Side-chain swaps in a nanobody against an AraC family regulator

The target was an AraC family transcriptional regulator from Phytoactinopolyspora.

Target sequence: MLDDAIGPDGQPVPDLELDLDVPDYVEHALRIIHKNPTEVISTAQLAQQVSIGERSLQLRFKRHLGVTPMAYVRAVRLDRIREILIDSRPGHGPTLDRISREWGFNHYGHFAAEYRNRFGERPNETLRRRPDATAT

Starting nanobody: QVKLEESGGGLVQAGRSLRLSCAASEHLSDIIAMGWFRQAPGKERESVAVIYAPASFTSYADSVKGRFTISRDNAKKTLYLQMNSLKPEDTAVYYCAARSIDPRKGKSWGQGTQVTVSS

Computed backbone of the complex, before any changes:
Amino acid sequence: MLDDAIGPDGQPVPDLELDLDVPDYVEHALRIIHKNPTEVISTAQLAQQVSIGERSLQLRFKRHLGVTPMAYVRAVRLDRIREILIDSRPGHGPTLDRISREWGFNHYGHFAAEYRNRFGERPNETLRRRPDATAT
Amino acid sequence: QVKLEESGGGLVQAGRSLRLSCAASEHLSDIIAMGWFRQAPGKERESVAVIYAPASFTSYADSVKGRFTISRDNAKKTLYLQMNSLKPEDTAVYYCAARSIDPRKGKSWGQGTQVTVSS
Repeated sequence: MLDDAIGPDGQPVPDLELDLDVPDYVEHALRIIHKNPTEVISTAQLAQQVSIGERSLQLRFKRHLGVTPMAYVRAVRLDRIREILIDSRPGHGPTLDRISREWGFNHYGHFAAEYRNRFGERPNETLRRRPDATAT
Repeated sequence: QVKLEESGGGLVQAGRSLRLSCAASEHLSDIIAMGWFRQAPGKERESVAVIYAPASFTSYADSVKGRFTISRDNAKKTLYLQMNSLKPEDTAVYYCAARSIDPRKGKSWGQGTQVTVSS
């Protein structure tokens, strides 16, 4: 059963906890993701880097973070793209198609849908917005 | 460690609402998760709500689901707890906490803010 899974430290994988603590290998995986999210291309690769099985990493991410490892990676990538878009001026930054590919989204339509689902607006709508403090 | 400062507590009638705020003194760029915890007199501290960044996944204690909403504003470095339909059982000191991705910074706790819900 999922409640009987054992982490690399020999401890059982607990049910989802309302707690800020995570196992050391989950914390290590999060550091890897946040440092270079475009270099994390699969759960298997990430699991190898933190020296646990892929299934164990999937279970621990669901238990402690409520998402799969690659869903977390995509969320980090989308956040980074949004920061770039907020800081960009129309016509002076990279095209949306180019930036989506640079951050590992190989299909623009899927990227735009994921972006809208996460932020409640399309990527081009983010680009069209002017920061209130910089409107001149 | 990240310094956290809660505000917004007070005395309120049952059925009313309060919004708690937790201001961070430093940037939240390396924060994995933030949460609200509470401790009633004579009871152990319990988790109320946690938000995991950047996925924005939220999790709630069963006793507050549907009534409380956790959120954060990264630009303002502030975590919020909107508490609706308050009950006397929600009376407690509420603590803000954050977990840094940097293990040397660990977890940080605020000083707590009192919430008292009268009948």

All structures and binding outcomes described here were predicted by computation, not measured.

Round 1. Ser59Asn, in the binder's CDR2, made the modelled interaction stronger. The starting design could not be placed reliably on the target, whereas the variant settled with Asn59 against target Leu18. With no earlier pose to compare, the source of the gain remained unclear. This design became the current lead.

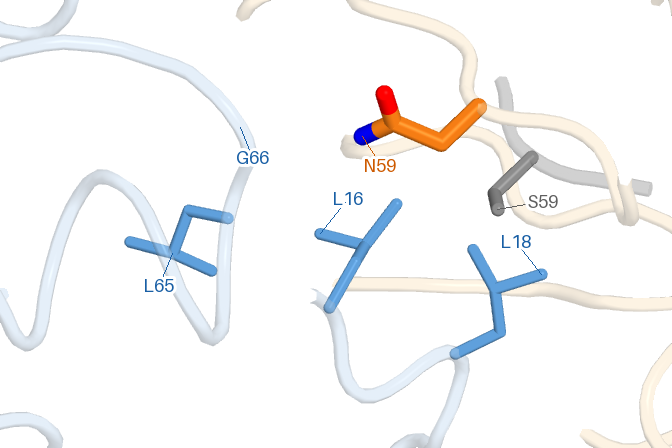
Ser59Asn, with the old side chain in gray, the new one in orange, and target Leu16, Leu18, Leu65 and Gly66 in blue. Dashes in these pictures mark polar contacts in a single prediction; the text counts only contacts that most of the models share.

Round 2. Phe57Leu, also in CDR2, left the modelled interaction about the same. The ring had rested on target Val67, while leucine lay against neighboring Gly66. Backbone hydrogen bonds to target Tyr72 and Arg31 disappeared, and binder Tyr52 reached target Leu16. An aromatic ring seemed dispensable here, but the swap was not kept.

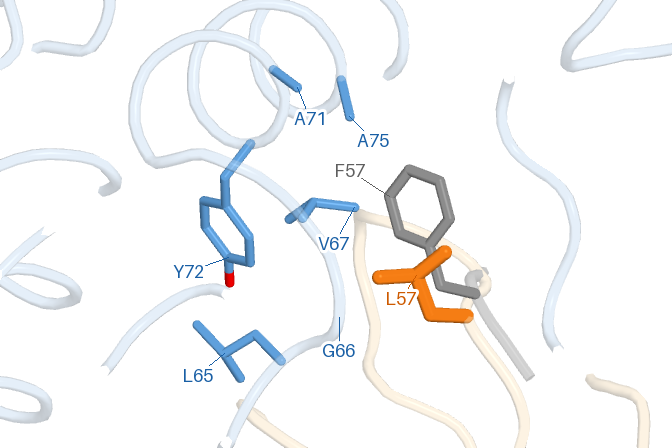
Phe57Leu beside target Leu65, Gly66, Val67 and Tyr72.

Round 3. With Tyr52His in CDR2, the modelled interaction was essentially unchanged. Histidine preserved tyrosine's hydrogen bond to the backbone of target His64 and its packing against Leu65, though not against His64 itself. One polar ring apparently could stand in for another. The current lead retained tyrosine.

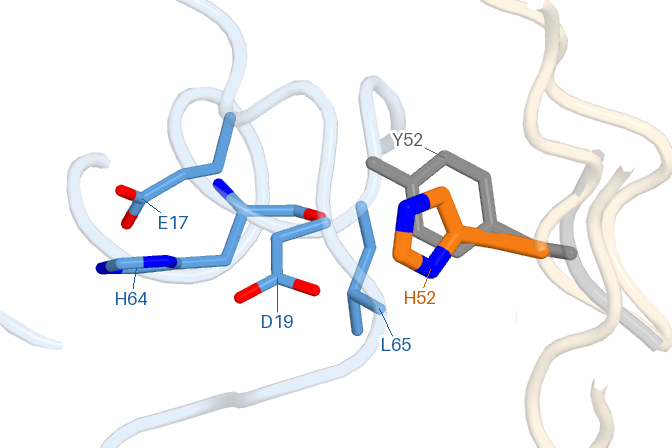
Tyr52His with target Glu17, Asp19, His64 and Leu65.

Round 4. The CDR3 swap Ala98Gly made no real difference to the modelled interaction. Alanine had only grazed target Leu20, and glycine made no lasting contact, suggesting that the methyl group contributed little. The binder shifted and shed some hydrogen bonds without evident cost. The swap was set aside.

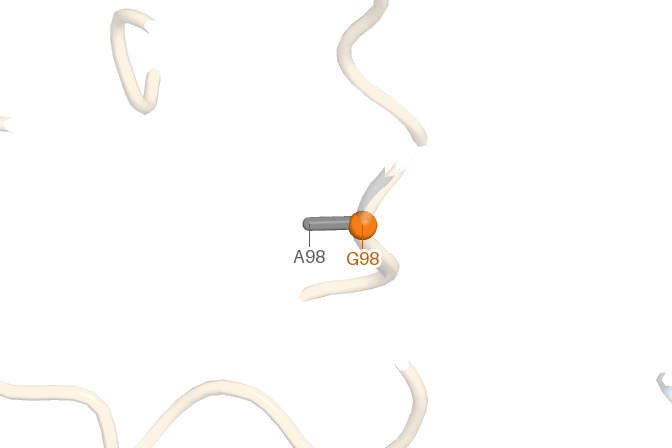
Ala98Gly, with the old binder laid onto the new pose and no target residue near enough to draw.

Round 5. Tyr52Asp weakened the modelled interaction and was dropped. Tyrosine had engaged target His64 and Leu65, but the aspartate variant had no reliable placement. A short, negative side chain may have been unable to replace the ring, and may also have been repelled by nearby target Glu17 and Asp19.

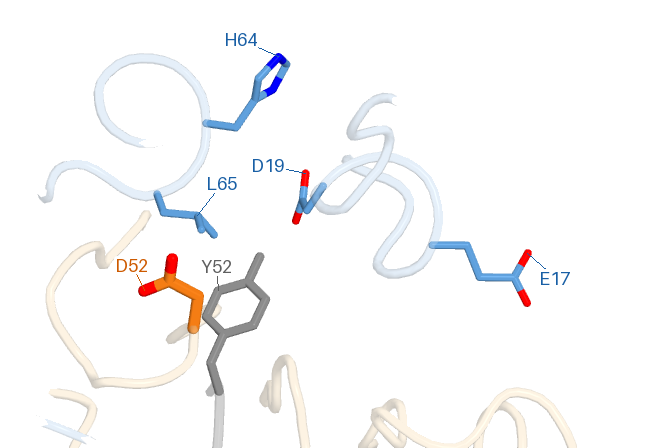
Tyr52Asp with target Glu17, Asp19, His64 and Leu65.

Round 6. After Ala55Gln in CDR2, the modelled interaction held about level. Alanine had touched target Tyr72 and hydrogen-bonded through its backbone to target Arg118, whereas glutamine lay against target Val67. New contacts elsewhere, including a hydrogen bond from binder Asn59 to the backbone of target Leu16, may have balanced the exchange. Alanine stayed.

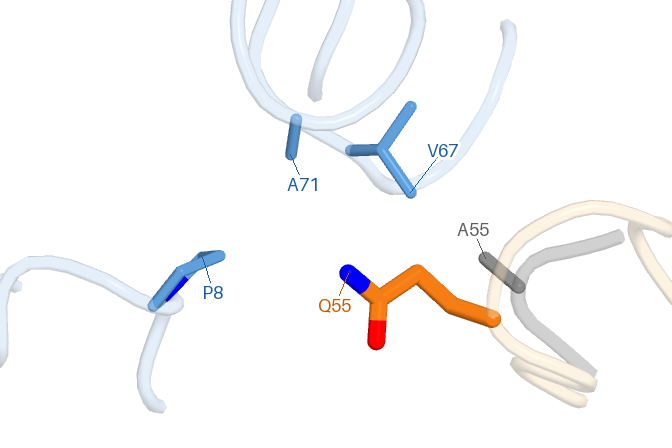
Ala55Gln near target Pro8, Val67 and Ala71, with the old binder laid onto the new pose.

Round 7. Arg99Lys, in CDR3, strengthened the modelled interaction and joined Asn59 in the current lead. Like arginine, lysine packed against target Leu20 and formed salt bridges with Asp21 and Glu27, so its own contacts did not explain the gain. The pose moved, however, bringing binder Ala33 onto target Leu20 and binder Phe57 onto target His64 and Leu65, while binder Tyr52 let go of that histidine. The slimmer cation may have allowed a better overall fit.

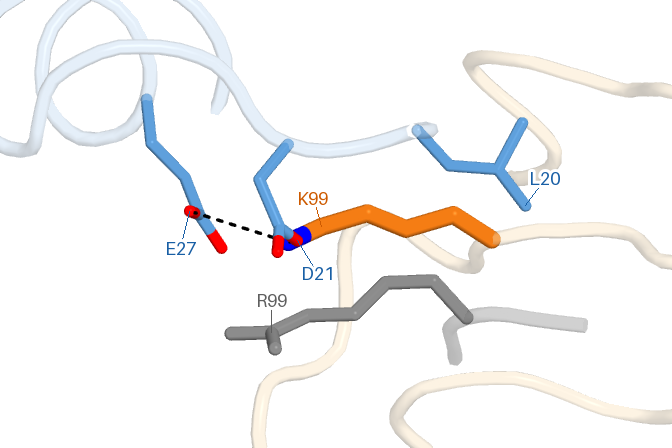
Arg99Lys with target Leu20, Asp21 and Glu27.

Round 8. Pro54Tyr + Pro103Gln, in CDR2 and CDR3, gave a weaker modelled interaction. Pro54 had nestled against target Tyr72 and Ala75, its backbone hydrogen-bonded to target Arg118. In the shifted pose, tyrosine kept only the Ala75 contact. Gln103, like the proline before it, merely brushed the target, and binder Ala33 and Asn74 lost their packing. Neither swap could be blamed alone, and the pair was discarded.

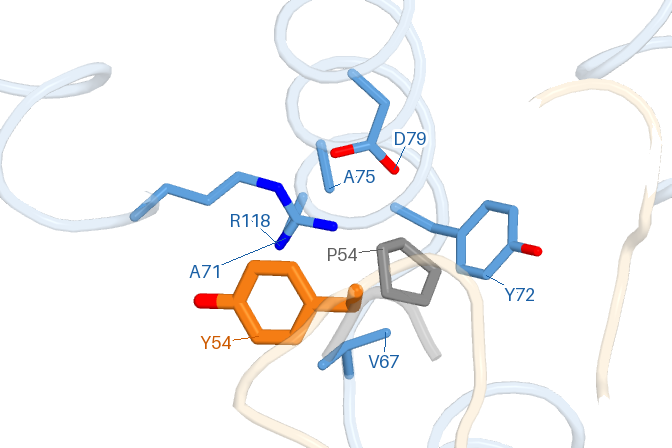
Pro54Tyr with target Tyr72, Ala75, Asp79 and Arg118.

Round 9. The CDR2 pair Pro54Glu + Phe57Asn made the modelled interaction weaker and was not adopted. Glu54 formed a salt bridge with target Arg118 but gave up proline's packing on target Tyr72 and Ala75. Asn57 held target Leu65 and Gly66 but lost His64. An exposed salt bridge competes with water, and this one may not have repaid the lost packing.

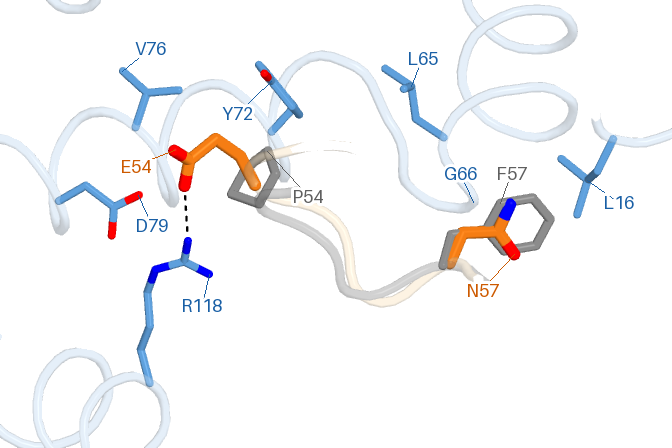
Pro54Glu + Phe57Asn with target Leu65, Gly66, Tyr72, Asp79 and Arg118.

Round 10. With Ile32Thr + Pro103Ile, in CDR1 and CDR3, the modelled interaction became much weaker. Ile32 had spanned target Leu30 and His34, while the smaller, more polar threonine reached only Leu30. Ile103 gained packing on target Arg31, but the binder moved and its Phe57 left target His64. Either swap could have caused the damage, and neither was kept.

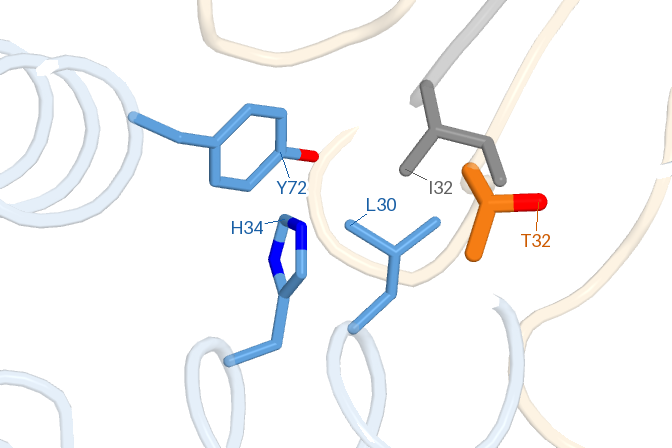
Ile32Thr beside target Leu30, His34 and Tyr72.

Round 11. Tyr52Arg + Ile101Leu, in CDR2 and CDR3, left the modelled interaction roughly where it was. Tyr52 had hydrogen-bonded to the backbone of target Asp19 and leaned on Leu65. Arginine lost that packing but bonded to the target backbone at Leu16, Asp19, Leu20, Asp21 and His64. Leu101 kept isoleucine's hold on target Leu30 and His34, trading packing on Arg31 for a backbone hydrogen bond. The extra bonds perhaps only offset the cost of stripping water from polar groups. The current lead stood.

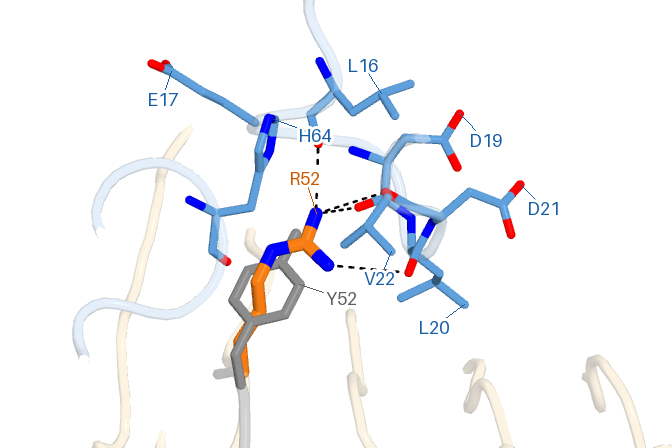
Tyr52Arg among target Leu16, Asp19, Leu20, Asp21 and His64.

Round 12. Phe57Asn + Pro103Gly weakened the modelled interaction and went no further. Asn57 hydrogen-bonded to the backbone of target His64, but of the ring's packing across His64, Leu65 and Gly66, only Leu65 remained. Gly103 lost proline's faint contact with target Arg31. Reduced packing or a floppier CDR3 could have been responsible.

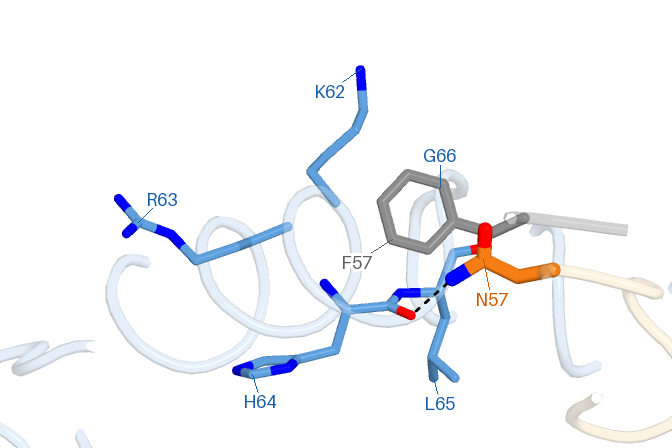
Phe57Asn with target His64, Leu65 and Gly66.

Round 13. Ile32Leu + Lys107His, in CDR1 and CDR3, produced a far weaker modelled interaction and was rejected. Leu32 kept target Leu30 and His34 and added Arg31. His107, however, lost lysine's salt bridge to target Asp21 and its packing on Leu20. As the pose changed, binder Phe37 and Ser47 also parted from target Leu20 and Leu18, respectively. This suggested a poorer grip on the acidic target loop, although the swaps were not tested separately.

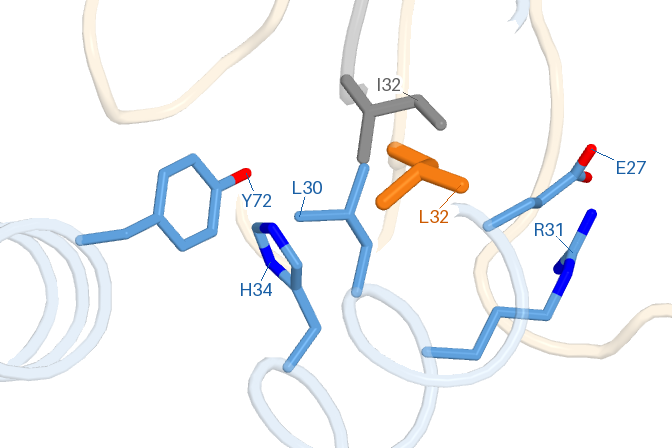
Ile32Leu with target Leu30, Arg31 and His34.

Round 14. With the adjacent CDR2 swaps Ala53Ile + Pro54Tyr, the modelled interaction got stronger. Ala53 had scarcely reached target Tyr72, while Ile53 took over the backbone hydrogen bond to target Arg118 from position 54. Tyr54 kept proline's target partners Tyr72 and Ala75, added His34, Val76, Asp79 and Arg118, and hydrogen-bonded to Asp79. A large ring with a polar tip plausibly suited this mixed surface. The same tyrosine had made little contact in round 8, so its fit appeared to depend on the accompanying swap. Both changes entered the current lead, despite the loss of binder Lys99's salt bridge to target Glu27.

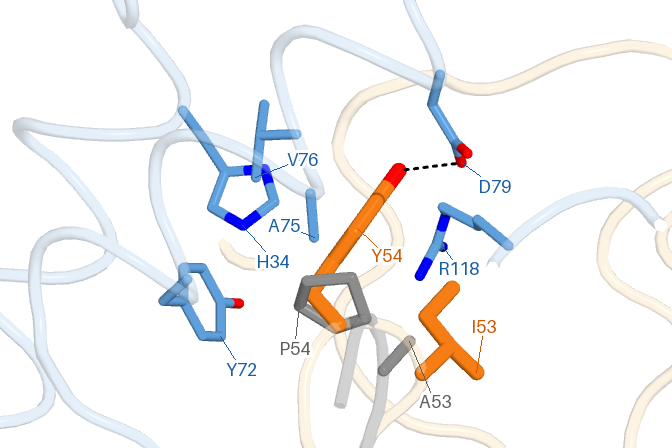
Ala53Ile + Pro54Tyr with target His34, Tyr72, Ala75, Val76, Asp79 and Arg118.

Round 15. Ile32Met made the modelled interaction weaker, so isoleucine stayed. Methionine lay against target Leu30 instead of His34, and the binder shifted. Its Tyr54 lost the hydrogen bond to target Asp79 and packing on target Ala75 and Arg118. The cost may therefore have arisen in CDR2, away from the swap itself.

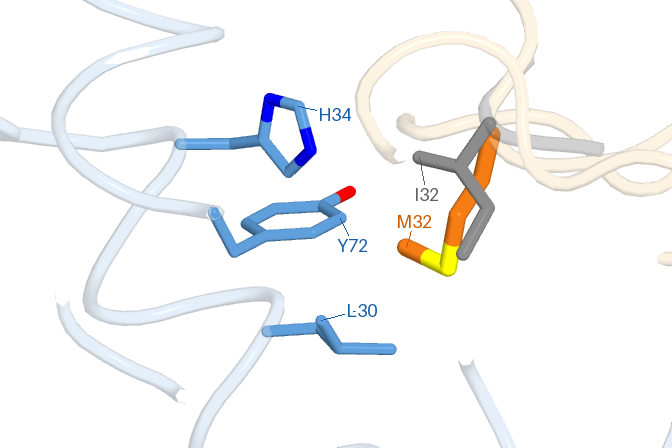
Ile32Met near target Leu30, His34 and Tyr72, with the old binder laid onto the new pose.

Round 16. Phe57Ser + Pro103Gln strengthened the modelled interaction and was carried into the current lead. Serine replaced the ring's packing on target His64 and Leu65 with a hydrogen bond to the Leu65 backbone. Gln103 skimmed target Glu27 and Arg31, where proline had skimmed only Arg31. A small hydroxyl group may have suited the accessible backbone, but the credit could not be divided between the swaps.

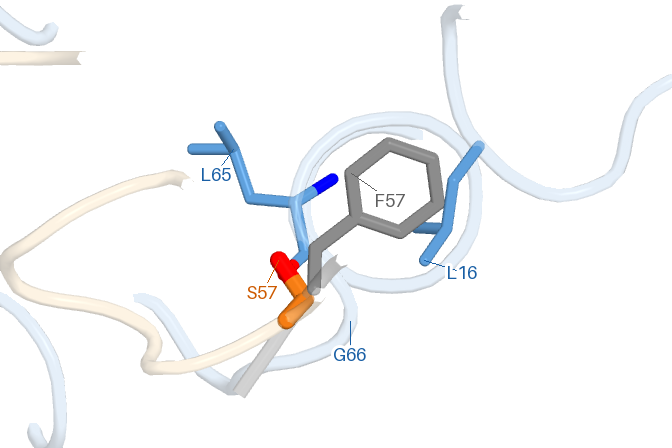
Phe57Ser near target Leu16, Leu65 and Gly66, with the old binder laid onto the new pose.

Round 17. After Ile32Phe, the modelled interaction was about as strong as before. The ring left target His34 for Val22 and Leu30, and the pose moved. Unlike methionine, it did so without costing binder Tyr54 its contacts, which may explain why it was tolerated. The current lead kept isoleucine.

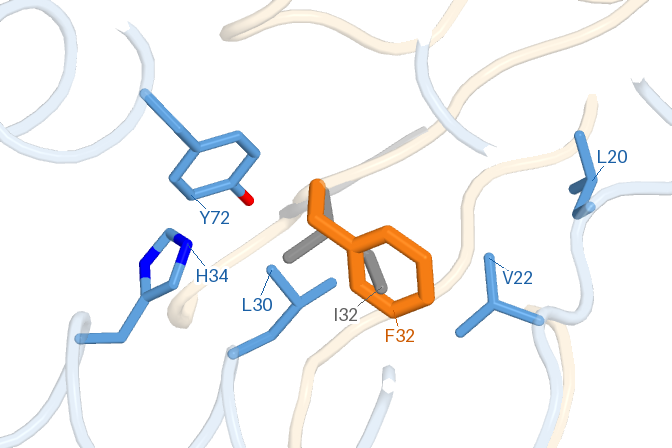
Ile32Phe with target Val22, Leu30 and His34.

Round 18. Ile53Gln + Ala98Met, in CDR2 and CDR3, left the modelled interaction much weaker. In the current lead, Ile53 touched target Arg118 only lightly and Ala98 had no stable partner. Gln53 made a backbone hydrogen bond to that arginine, and Met98 grazed target Leu20. The pose shifted, however, and binder Tyr54 and Asn74 lost packing on target Arg118, with Asn74 also leaving target Phe119. Those losses may have outweighed the new polar contacts, and the pair was dropped.

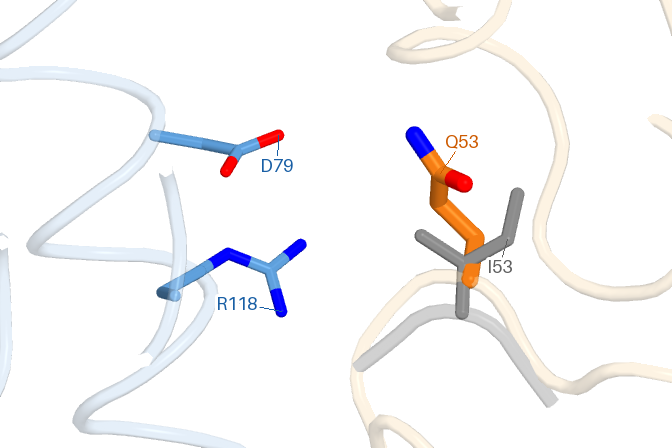
Ile53Gln with target Asp79 and Arg118.

The best design came from round 16 and carried Ala53Ile + Pro54Tyr + Phe57Ser + Ser59Asn + Arg99Lys + Pro103Gln. Its modelled interaction was far stronger than that of the starting nanobody, and its interface was predicted with confidence.

Final nanobody: QVKLEESGGGLVQAGRSLRLSCAASEHLSDIIAMGWFRQAPGKERESVAVIYIYASSTNYADSVKGRFTISRDNAKKTLYLQMNSLKPEDTAVYYCAAKSIDQRKGKSWGQGTQVTVSS

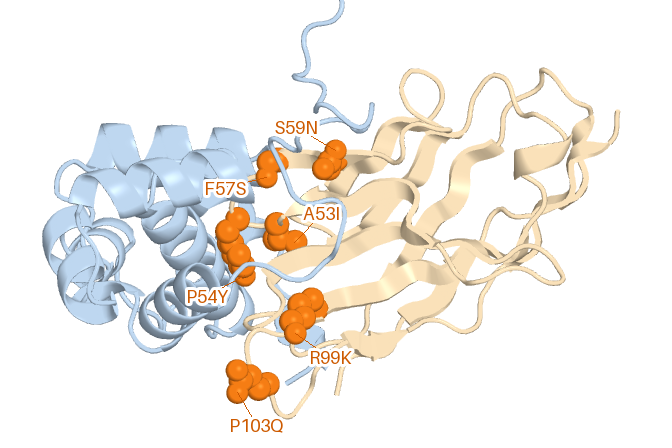
The final complex, with the target in pale blue, the binder in pale orange and side chains that differ from the start as orange spheres.

Against the target's helices, the predictions favored binder Tyr54, introduced with Ile53, packing broadly and hydrogen-bonding to target Asp79. Small binder residues, Ala55 and Ser57, met target Leu65, while hydrophobic Ile32 and Ile101 together covered target Leu30, Arg31 and His34. The framework also took part, with binder Asn74 and Ala75 on target Phe119 and binder Lys77 paired with target Glu83.

Along the target loop from Glu17 to Asp21, the predictions favored nonpolar packing and positive charge. Binder Ala33, Val50 and Lys99 gathered around target Leu20, with lysine preferred to arginine at 99. Binder position 52 suited a hydrogen-bond donor to the target backbone: tyrosine, histidine or, alongside Leu101, arginine.

The predictions disfavored aspartate at binder position 52 and methionine at 32. Glu54, Asn57, Thr32, His107, Gln53 and Met98 were also suspect, though tested only in pairs. Overall, added hydrogen bonds or salt bridges did not guarantee a predicted gain, and a swap was best judged by its effect on the whole interface.